Mutational analysis of a helical minibinder against ribosomal protein bS6

An exposed β-sheet poses a mixed chemical problem: a binder must cover nonpolar side chains while accommodating the charges and backbone groups around them. The site on small ribosomal subunit protein bS6 from Verrucomicrobiota was such a surface, formed mainly by strands and an adjoining loop. All structures and binding effects described here were predicted by computation, and none was measured experimentally.

Target sequence: MTATASNYKATFILDTRGREESVDDLVEGLKAELASVGAEVTAVENIGRQDFVRTPDVKYTAGVYVQYDFTGSPETPAAVLEKLRLNKLVSHKMIQKA

Starting binder, 84 residues: SEEARAFLEELAEEGHISEEEVDEKYEEAISLARDFFELNDPEDFNLDATVDLMMVQQRPLVEADKEKAFDFIARMILEVKEQQ

This is the structural model for those sequences.
Amino acid sequence: MTATASNYKATFILDTRGREESVDDLVEGLKAELASVGAEVTAVENIGRQDFVRTPDVKYTAGVYVQYDFTGSPETPAAVLEKLRLNKLVSHKMIQKA
Amino acid sequence: SEEARAFLEELAEEGHISEEEVDEKYEEAISLARDFFELNDPEDFNLDATVDLMMVQQRPLVEADKEKAFDFIARMILEVKEQQ
Repeated sequence: MTATASNYKATFILDTRGREESVDDLVEGLKAELASVGAEVTAVENIGRQDFVRTPDVKYTAGVYVQYDFTGSPETPAAVLEKLRLNKLVSHKMIQKA
Repeated sequence: SEEARAFLEELAEEGHISEEEVDEKYEEAISLARDFFELNDPEDFNLDATVDLMMVQQRPLVEADKEKAFDFIARMILEVKEQQ
């Protein structure tokens, strides 16, 4: 099997409401979660708090946006999404090719 | 689509992006939408959330007109989705 490293970018919207941890601590925790499924993080960008354009939930109008650049195999994106499926911190997520 | 490109051309005409950026921004939006459907779970697809996620990578458009940028990105996502 040829190991092919591919480059990806994950964008996460973090729901920090009611949490005492700093954003930096939350970001480091997510980095560890990505590592646990084989995503080797090569860069992290804390974009910051952004308002949503559409607010179907009147109590949740903005989130903290973070992007992770990572490398992995073609199976790594699915593993990252599955790892985070039940994680209440990450309210929205997507992965793209970098 | 011609409608989506016309929006970008209008922004370039108004000076919000350069003329050289029209094709770049159009292709970026298509590429993001294709990557989304390739790499992410379609059963979890939520149009509004997906647009919000993509808007951070389309900052010049968002700063020019947030509502029209949202509509542009949403149109591109739905057009790509129909091609799946």

In the starting model, the binder's second helix and following loop lay along target Met94 to Lys97. Its third helix crossed the sheet, and its fifth met target loop residues Val53 and Arg54. In each round, a script mutated the current lead, the best design so far, and the variant was compared with it.

Round 1 combined N40E and L53I and was predicted to bind far worse. Binder loop residue Asn40 had hydrogen-bonded to the backbone of target Ile95 and touched Leu81 and Met94, whereas glutamate retained only Leu81. In the third helix, Ile53 kept leucine's partners, so the contacts pointed toward N40E without isolating it.

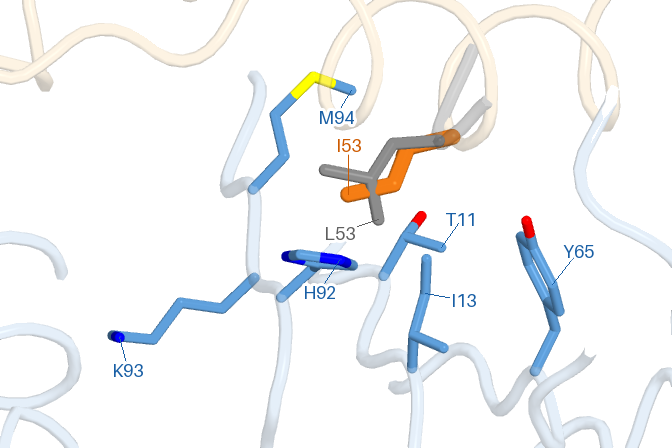
L53I, with the old side chain in gray, the new one in orange, and target residues including Thr11, Ile13 and Met94 in blue. Each close-up shows one of several predicted models, with close polar atoms joined by dashes; the text goes by what most predictions agree on, which may be fewer bonds.

In round 2, L39I with L53Q was strongly disfavored by the calculation. Binder Ile39, in the second helix, preserved leucine's contacts. Gln53 gained a hydrogen bond to the backbone of target Thr11 but lost Lys93. Burying its amide beside target Ile13 and Met94 may have been costly.

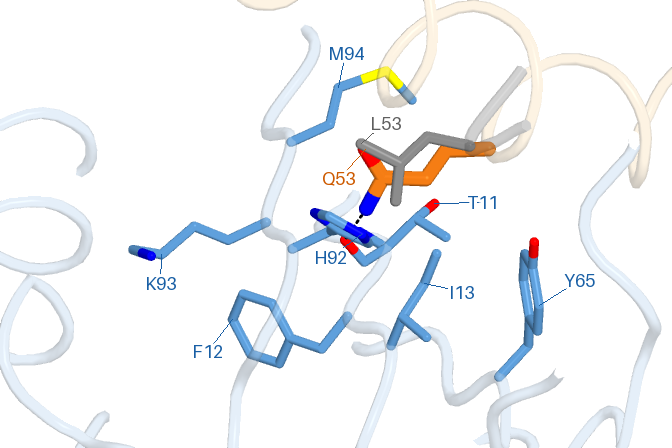
L53Q among target Thr11, Ile13, His92 and Met94.

Round 3 introduced E2D and V51A, which were predicted to bind better and entered the current lead. Neither position, in the first and third helices, steadily touched the target. Binder Leu32 gained contact with target Met94, and binder Asp44 a salt bridge to target Lys93, suggesting an indirect effect.

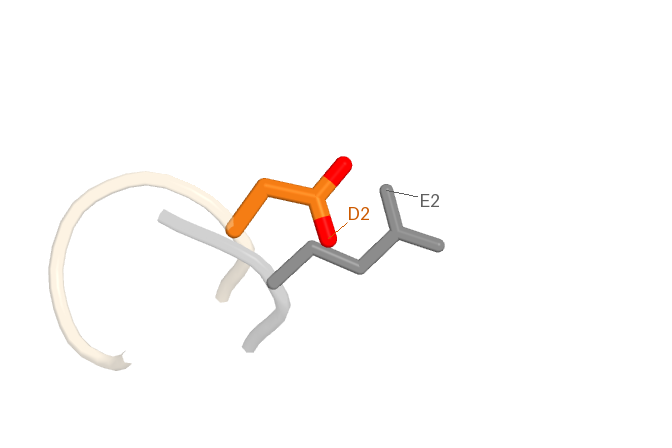
E2D, with no target residue near enough to draw.

Round 4 tested D35N, M54L, R59E and E67I, a set predicted to bind much worse. Binder Asn35 lost aspartate's hydrogen bond to the backbone of target Lys97, and binder positions 59 and 67 gave up salt bridges to target Glu45 and Arg54, respectively. Leu54 still met target Met94. No single mutation could be blamed.

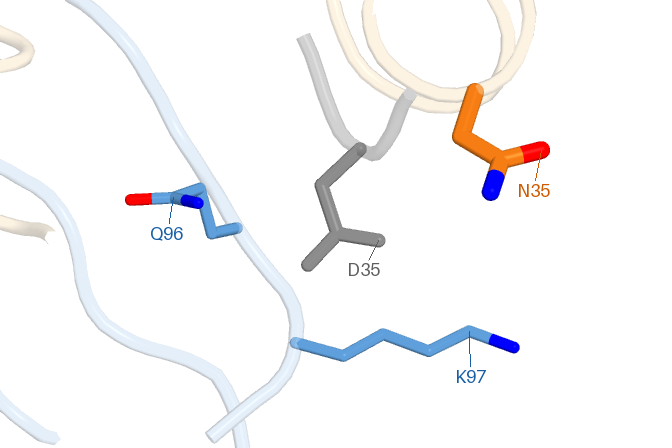
D35N beside target Gln96 and Lys97.

L32M and E38K, in round 5, were disfavored. On the binder's second helix, Met32 only grazed target Gln96, where leucine had rested against both Gln96 and Met94. The charge reversal at position 38 removed a salt bridge to target Lys97. Either loss could have contributed.

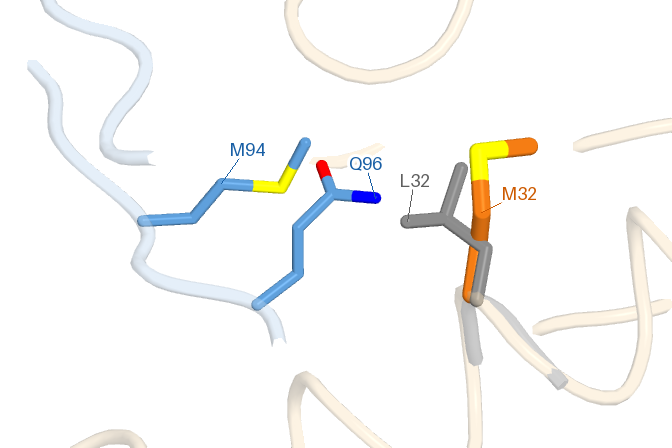
L32M near target Met94 and Gln96.

Round 6 paired D52N with R75D, was favored by the calculation, and supplied the new lead. In the third helix, Asn52 kept aspartate's hydrogen bond to the backbone of target Val53 and added one to that of Arg54, while its own backbone bonded to target Tyr65. A neutral side chain may have suited this loop better, although R75D, away from the interface, could also have helped.

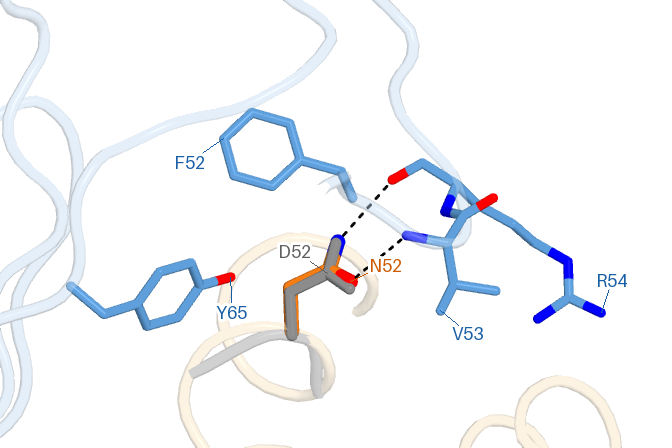
D52N with target Phe52, Val53, Arg54 and Tyr65.

In round 7, L53Y alone was predicted to bind far worse. Tyrosine formed a hydrogen bond to target Gln96 but lost leucine's packing against Ile13, His92 and Lys93, and binder Gln57 lost its own bond to Gln96. The larger ring apparently fitted this part of the sheet poorly.

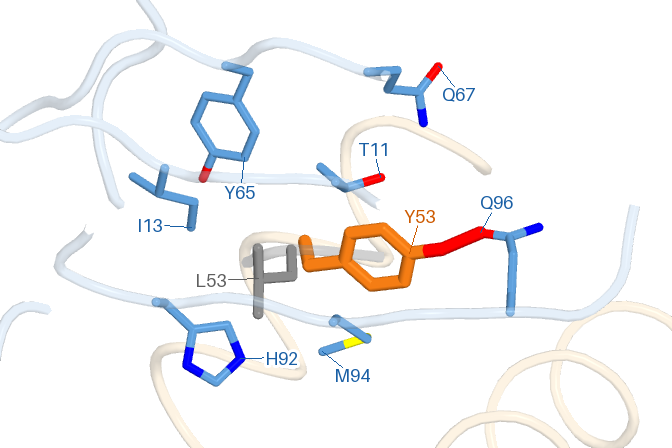
L53Y among target Thr11, Ile13, Met94 and Gln96.

Round 8 combined F36Y, L39E, L53Q and M54S and was strongly disfavored. The variant could not be placed reliably on the target, leaving its contacts unknown. Binder Phe36, Leu53 and Met54 had all covered target Met94, so lost nonpolar packing was a plausible cause.

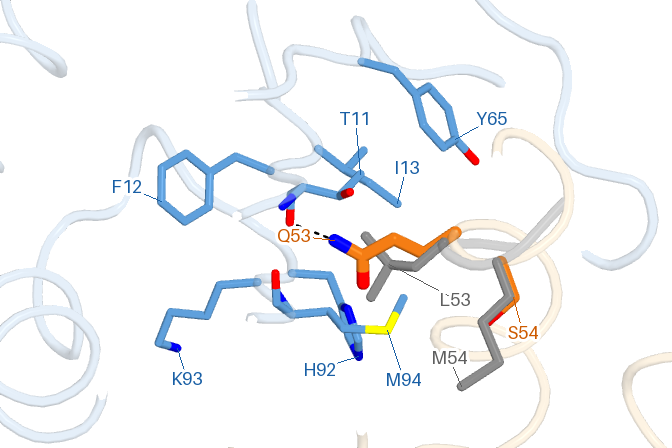
L53Q and M54S near target Thr11, Ile13 and Met94.

F70M, in round 9, was predicted to bind worse. This fifth-helix position touched target Val53 and Arg54 before and after, so the contacts did not explain the decline. A flat, rigid ring may have covered the loop better than a flexible chain.

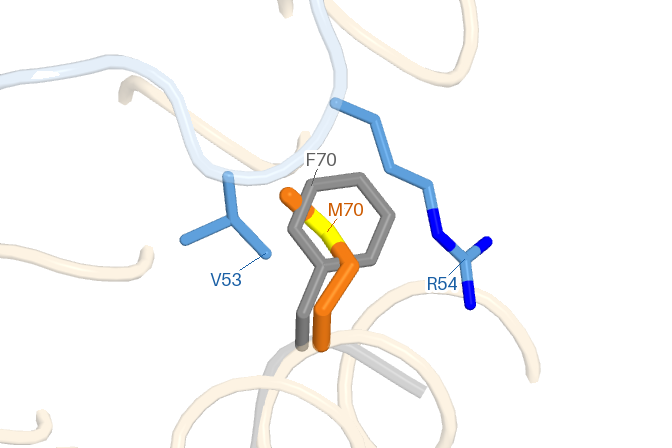
F70M beside target Val53 and Arg54.

In round 10, L39N with Q57N was heavily disfavored. Binder Leu39 had nestled against target Tyr8, Ile95 and Gln96, whereas asparagine made only glancing contacts. Asn57 kept the hydrogen bond to target Gln96, making the polar replacement at position 39 the likelier cause.

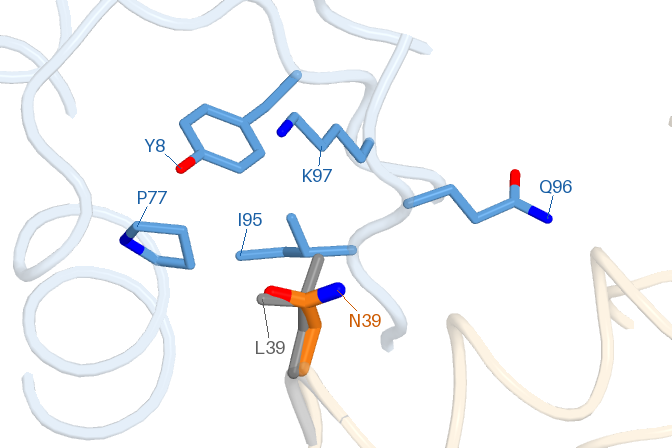
L39N near target Tyr8, Ile95 and Gln96.

Round 11 introduced L39A, D41N, N52L and M54A, and was predicted to bind much worse. No dependable binding arrangement emerged. The mutations shortened nonpolar side chains and removed groups that had bonded to target Arg85 and the target loop backbone, but their effects could not be separated.

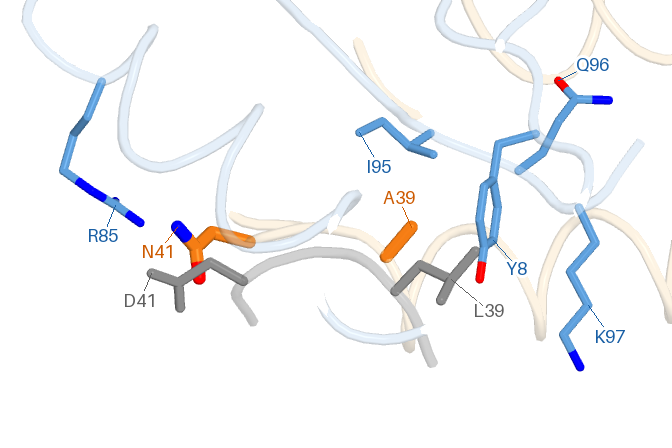
L39A and D41N, laid onto the earlier design's pose, near target Tyr8, Arg85 and Ile95.

Round 12 tested L39E by itself, and the calculation strongly disfavored it. Glutamate left target Tyr8, Ile95 and Gln96 and touched only Lys97. This supported the inference that the patch needed a nonpolar partner, even with a positive charge nearby.

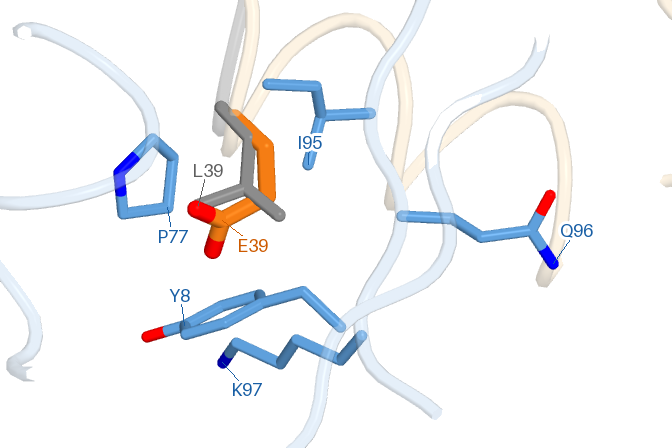
L39E with target Tyr8, Ile95, Gln96 and Lys97.

K25F, in round 13, was predicted to bind better and was carried forward. Neither side chain at this second-helix position steadily contacted the target. Elsewhere, a salt bridge formed between binder Arg59 and target Glu45, while that between binder Asp41 and target Arg85 disappeared. These shifts did not clearly explain the gain.

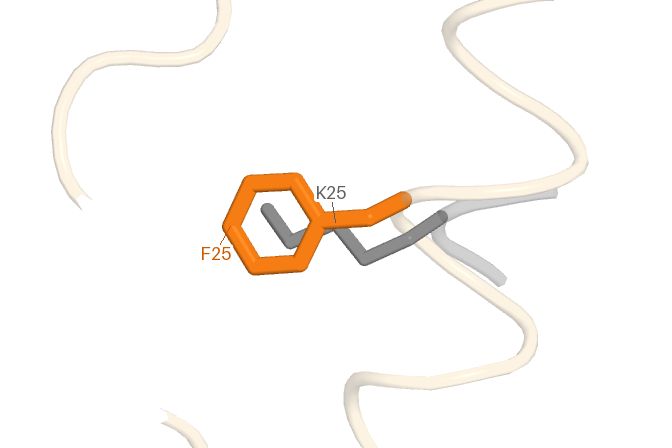
K25F, with no target residue within drawing range.

Round 14 brought E10R, F36Y, M54I and I73V, which were favored and together joined the current lead. Binder Tyr36 and Ile54 maintained packing against target Met94, while Arg10 and Val73 lay outside the interface. Binder Gln57 gained hydrogen bonds to target Thr11 and Gln67, perhaps through a reseating of the third helix that could not be credited to any one mutation.

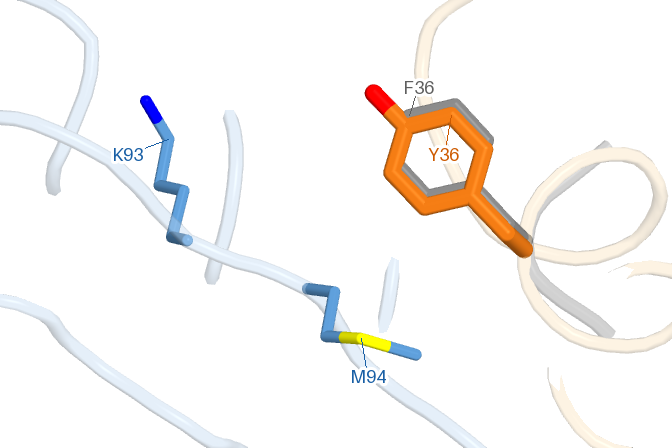
F36Y beside target Lys93 and Met94.

In round 15, Y36Q with N52S was predicted to bind about equally well and was not retained. Binder Gln36 only brushed target Met94, and Ser52 lost the hydrogen bonds to the target loop backbone. The contacts did not explain this tolerance, which suggested that neither the ring nor those bonds were essential.

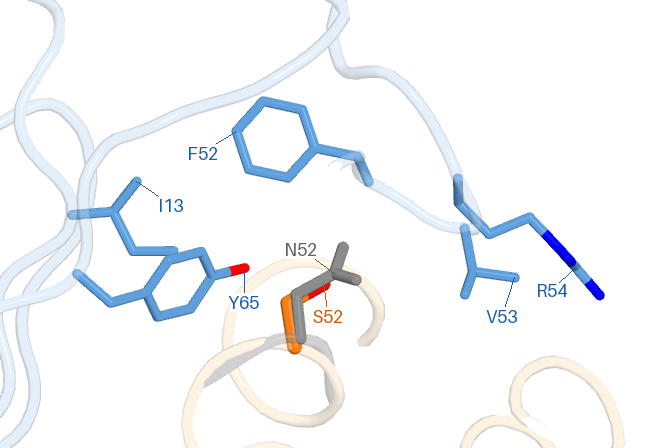
N52S near target Phe52, Val53, Arg54 and Tyr65.

L53F and M55K, in round 16, were strongly disfavored. Binder Phe53 kept leucine's partners, and Lys55 gained a hydrogen bond to the backbone of target Asp51. However, binder Lys66 lost its bond to that backbone, and Gln57 its bonds to target Thr11 and Gln67. As with tyrosine, a ring at position 53 may have disturbed its neighbors.

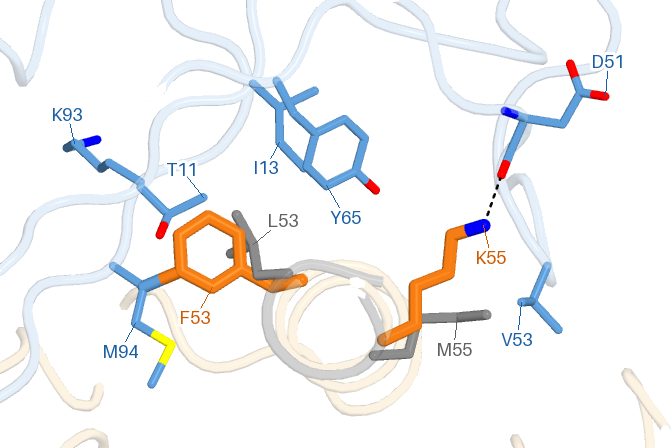
L53F and M55K with target Thr11, Ile13, Asp51, Val53 and Met94.

Round 17 tested N40E alone, which was predicted to bind far worse. The hydrogen bond to the backbone of target Ile95 and the contact with Met94 again vanished. Glutamate is longer than asparagine and its carboxylate cannot donate a hydrogen bond, a likely mismatch here. This mutation could therefore have accounted for round 1, leaving L53I unresolved.

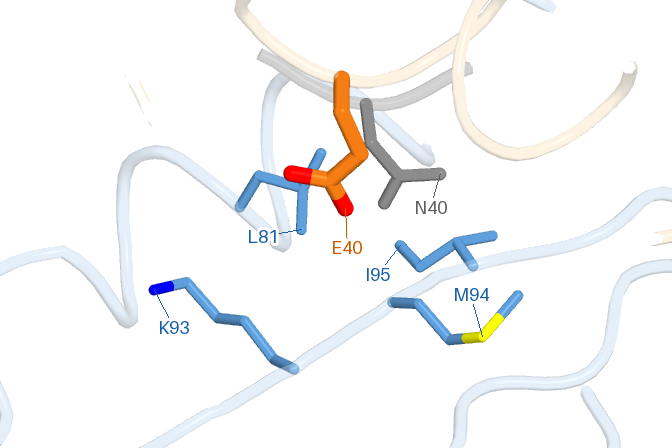
N40E near target Leu81, Met94 and Ile95.

D48S, in round 18, left predicted binding essentially unchanged, and the current lead stood. In the third helix, aspartate had leaned against target Arg54, whereas serine hydrogen-bonded to its backbone. Binder Asn52 lost its bond to the same residue, so the changes may have offset each other.

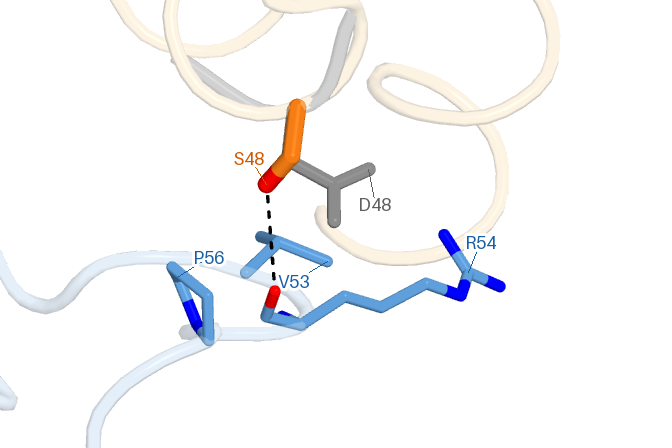
D48S beside target Val53, Arg54 and Pro56.

Round 19 paired E38K with F70K and was heavily disfavored. The salt bridge from binder position 38 to target Lys97 was again lost, although Lys70 still touched target Val53 and Arg54. Both mutations placed positive charge near basic target residues, making repulsion a plausible cause.

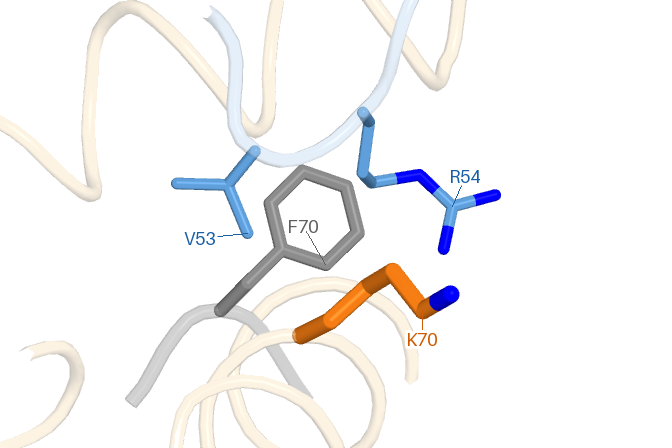
F70K with target Val53 and Arg54.

The best design overall came from round 14 and was predicted to bind far better than the start, with a confidently modelled interface. It carried E2D, E10R, K25F, F36Y, V51A, D52N, M54I, I73V and R75D.

Final sequence: SDEARAFLERLAEEGHISEEEVDEFYEEAISLARDYFELNDPEDFNLDATANLIMVQQRPLVEADKEKAFDFVADMILEVKEQQ

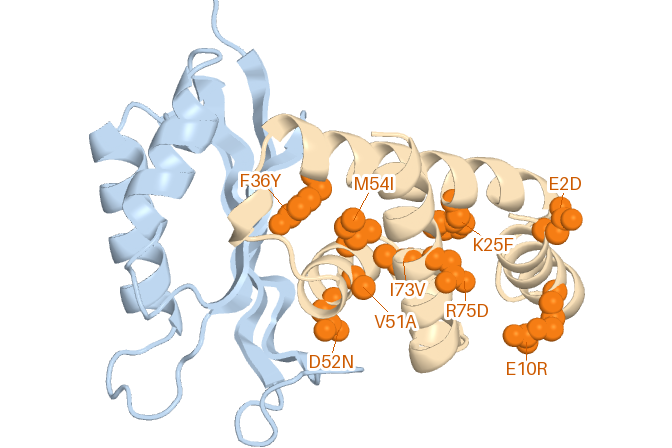
The final complex, with the target in pale blue, the binder in pale orange, and side chains that differ from the start as orange spheres.

Overall, the predictions favored leucine at binder position 39, against target Tyr8 and Ile95, and at position 53, among target Thr11, Ile13, His92 and Met94. They also favored asparagine's short amide at position 40, bonded to the target backbone, and phenylalanine at 70, over the target loop. Each preference had support from a single mutation. In the best model, binder Tyr36 and Ile54 covered target Met94, binder Gln57 hydrogen-bonded to the sheet, and acidic binder residues Glu38 and Asp71 paired with target Lys97 and Arg54. Positions 36, 48 and 52 tolerated some neutral polar replacements, and several predicted gains arose outside the interface without clear explanation. The calculation disfavored designs with polar residues at 39, glutamate at 40, aromatic rings or glutamine at 53, or lysine at 38 or 70, although several of these were tested only in combination.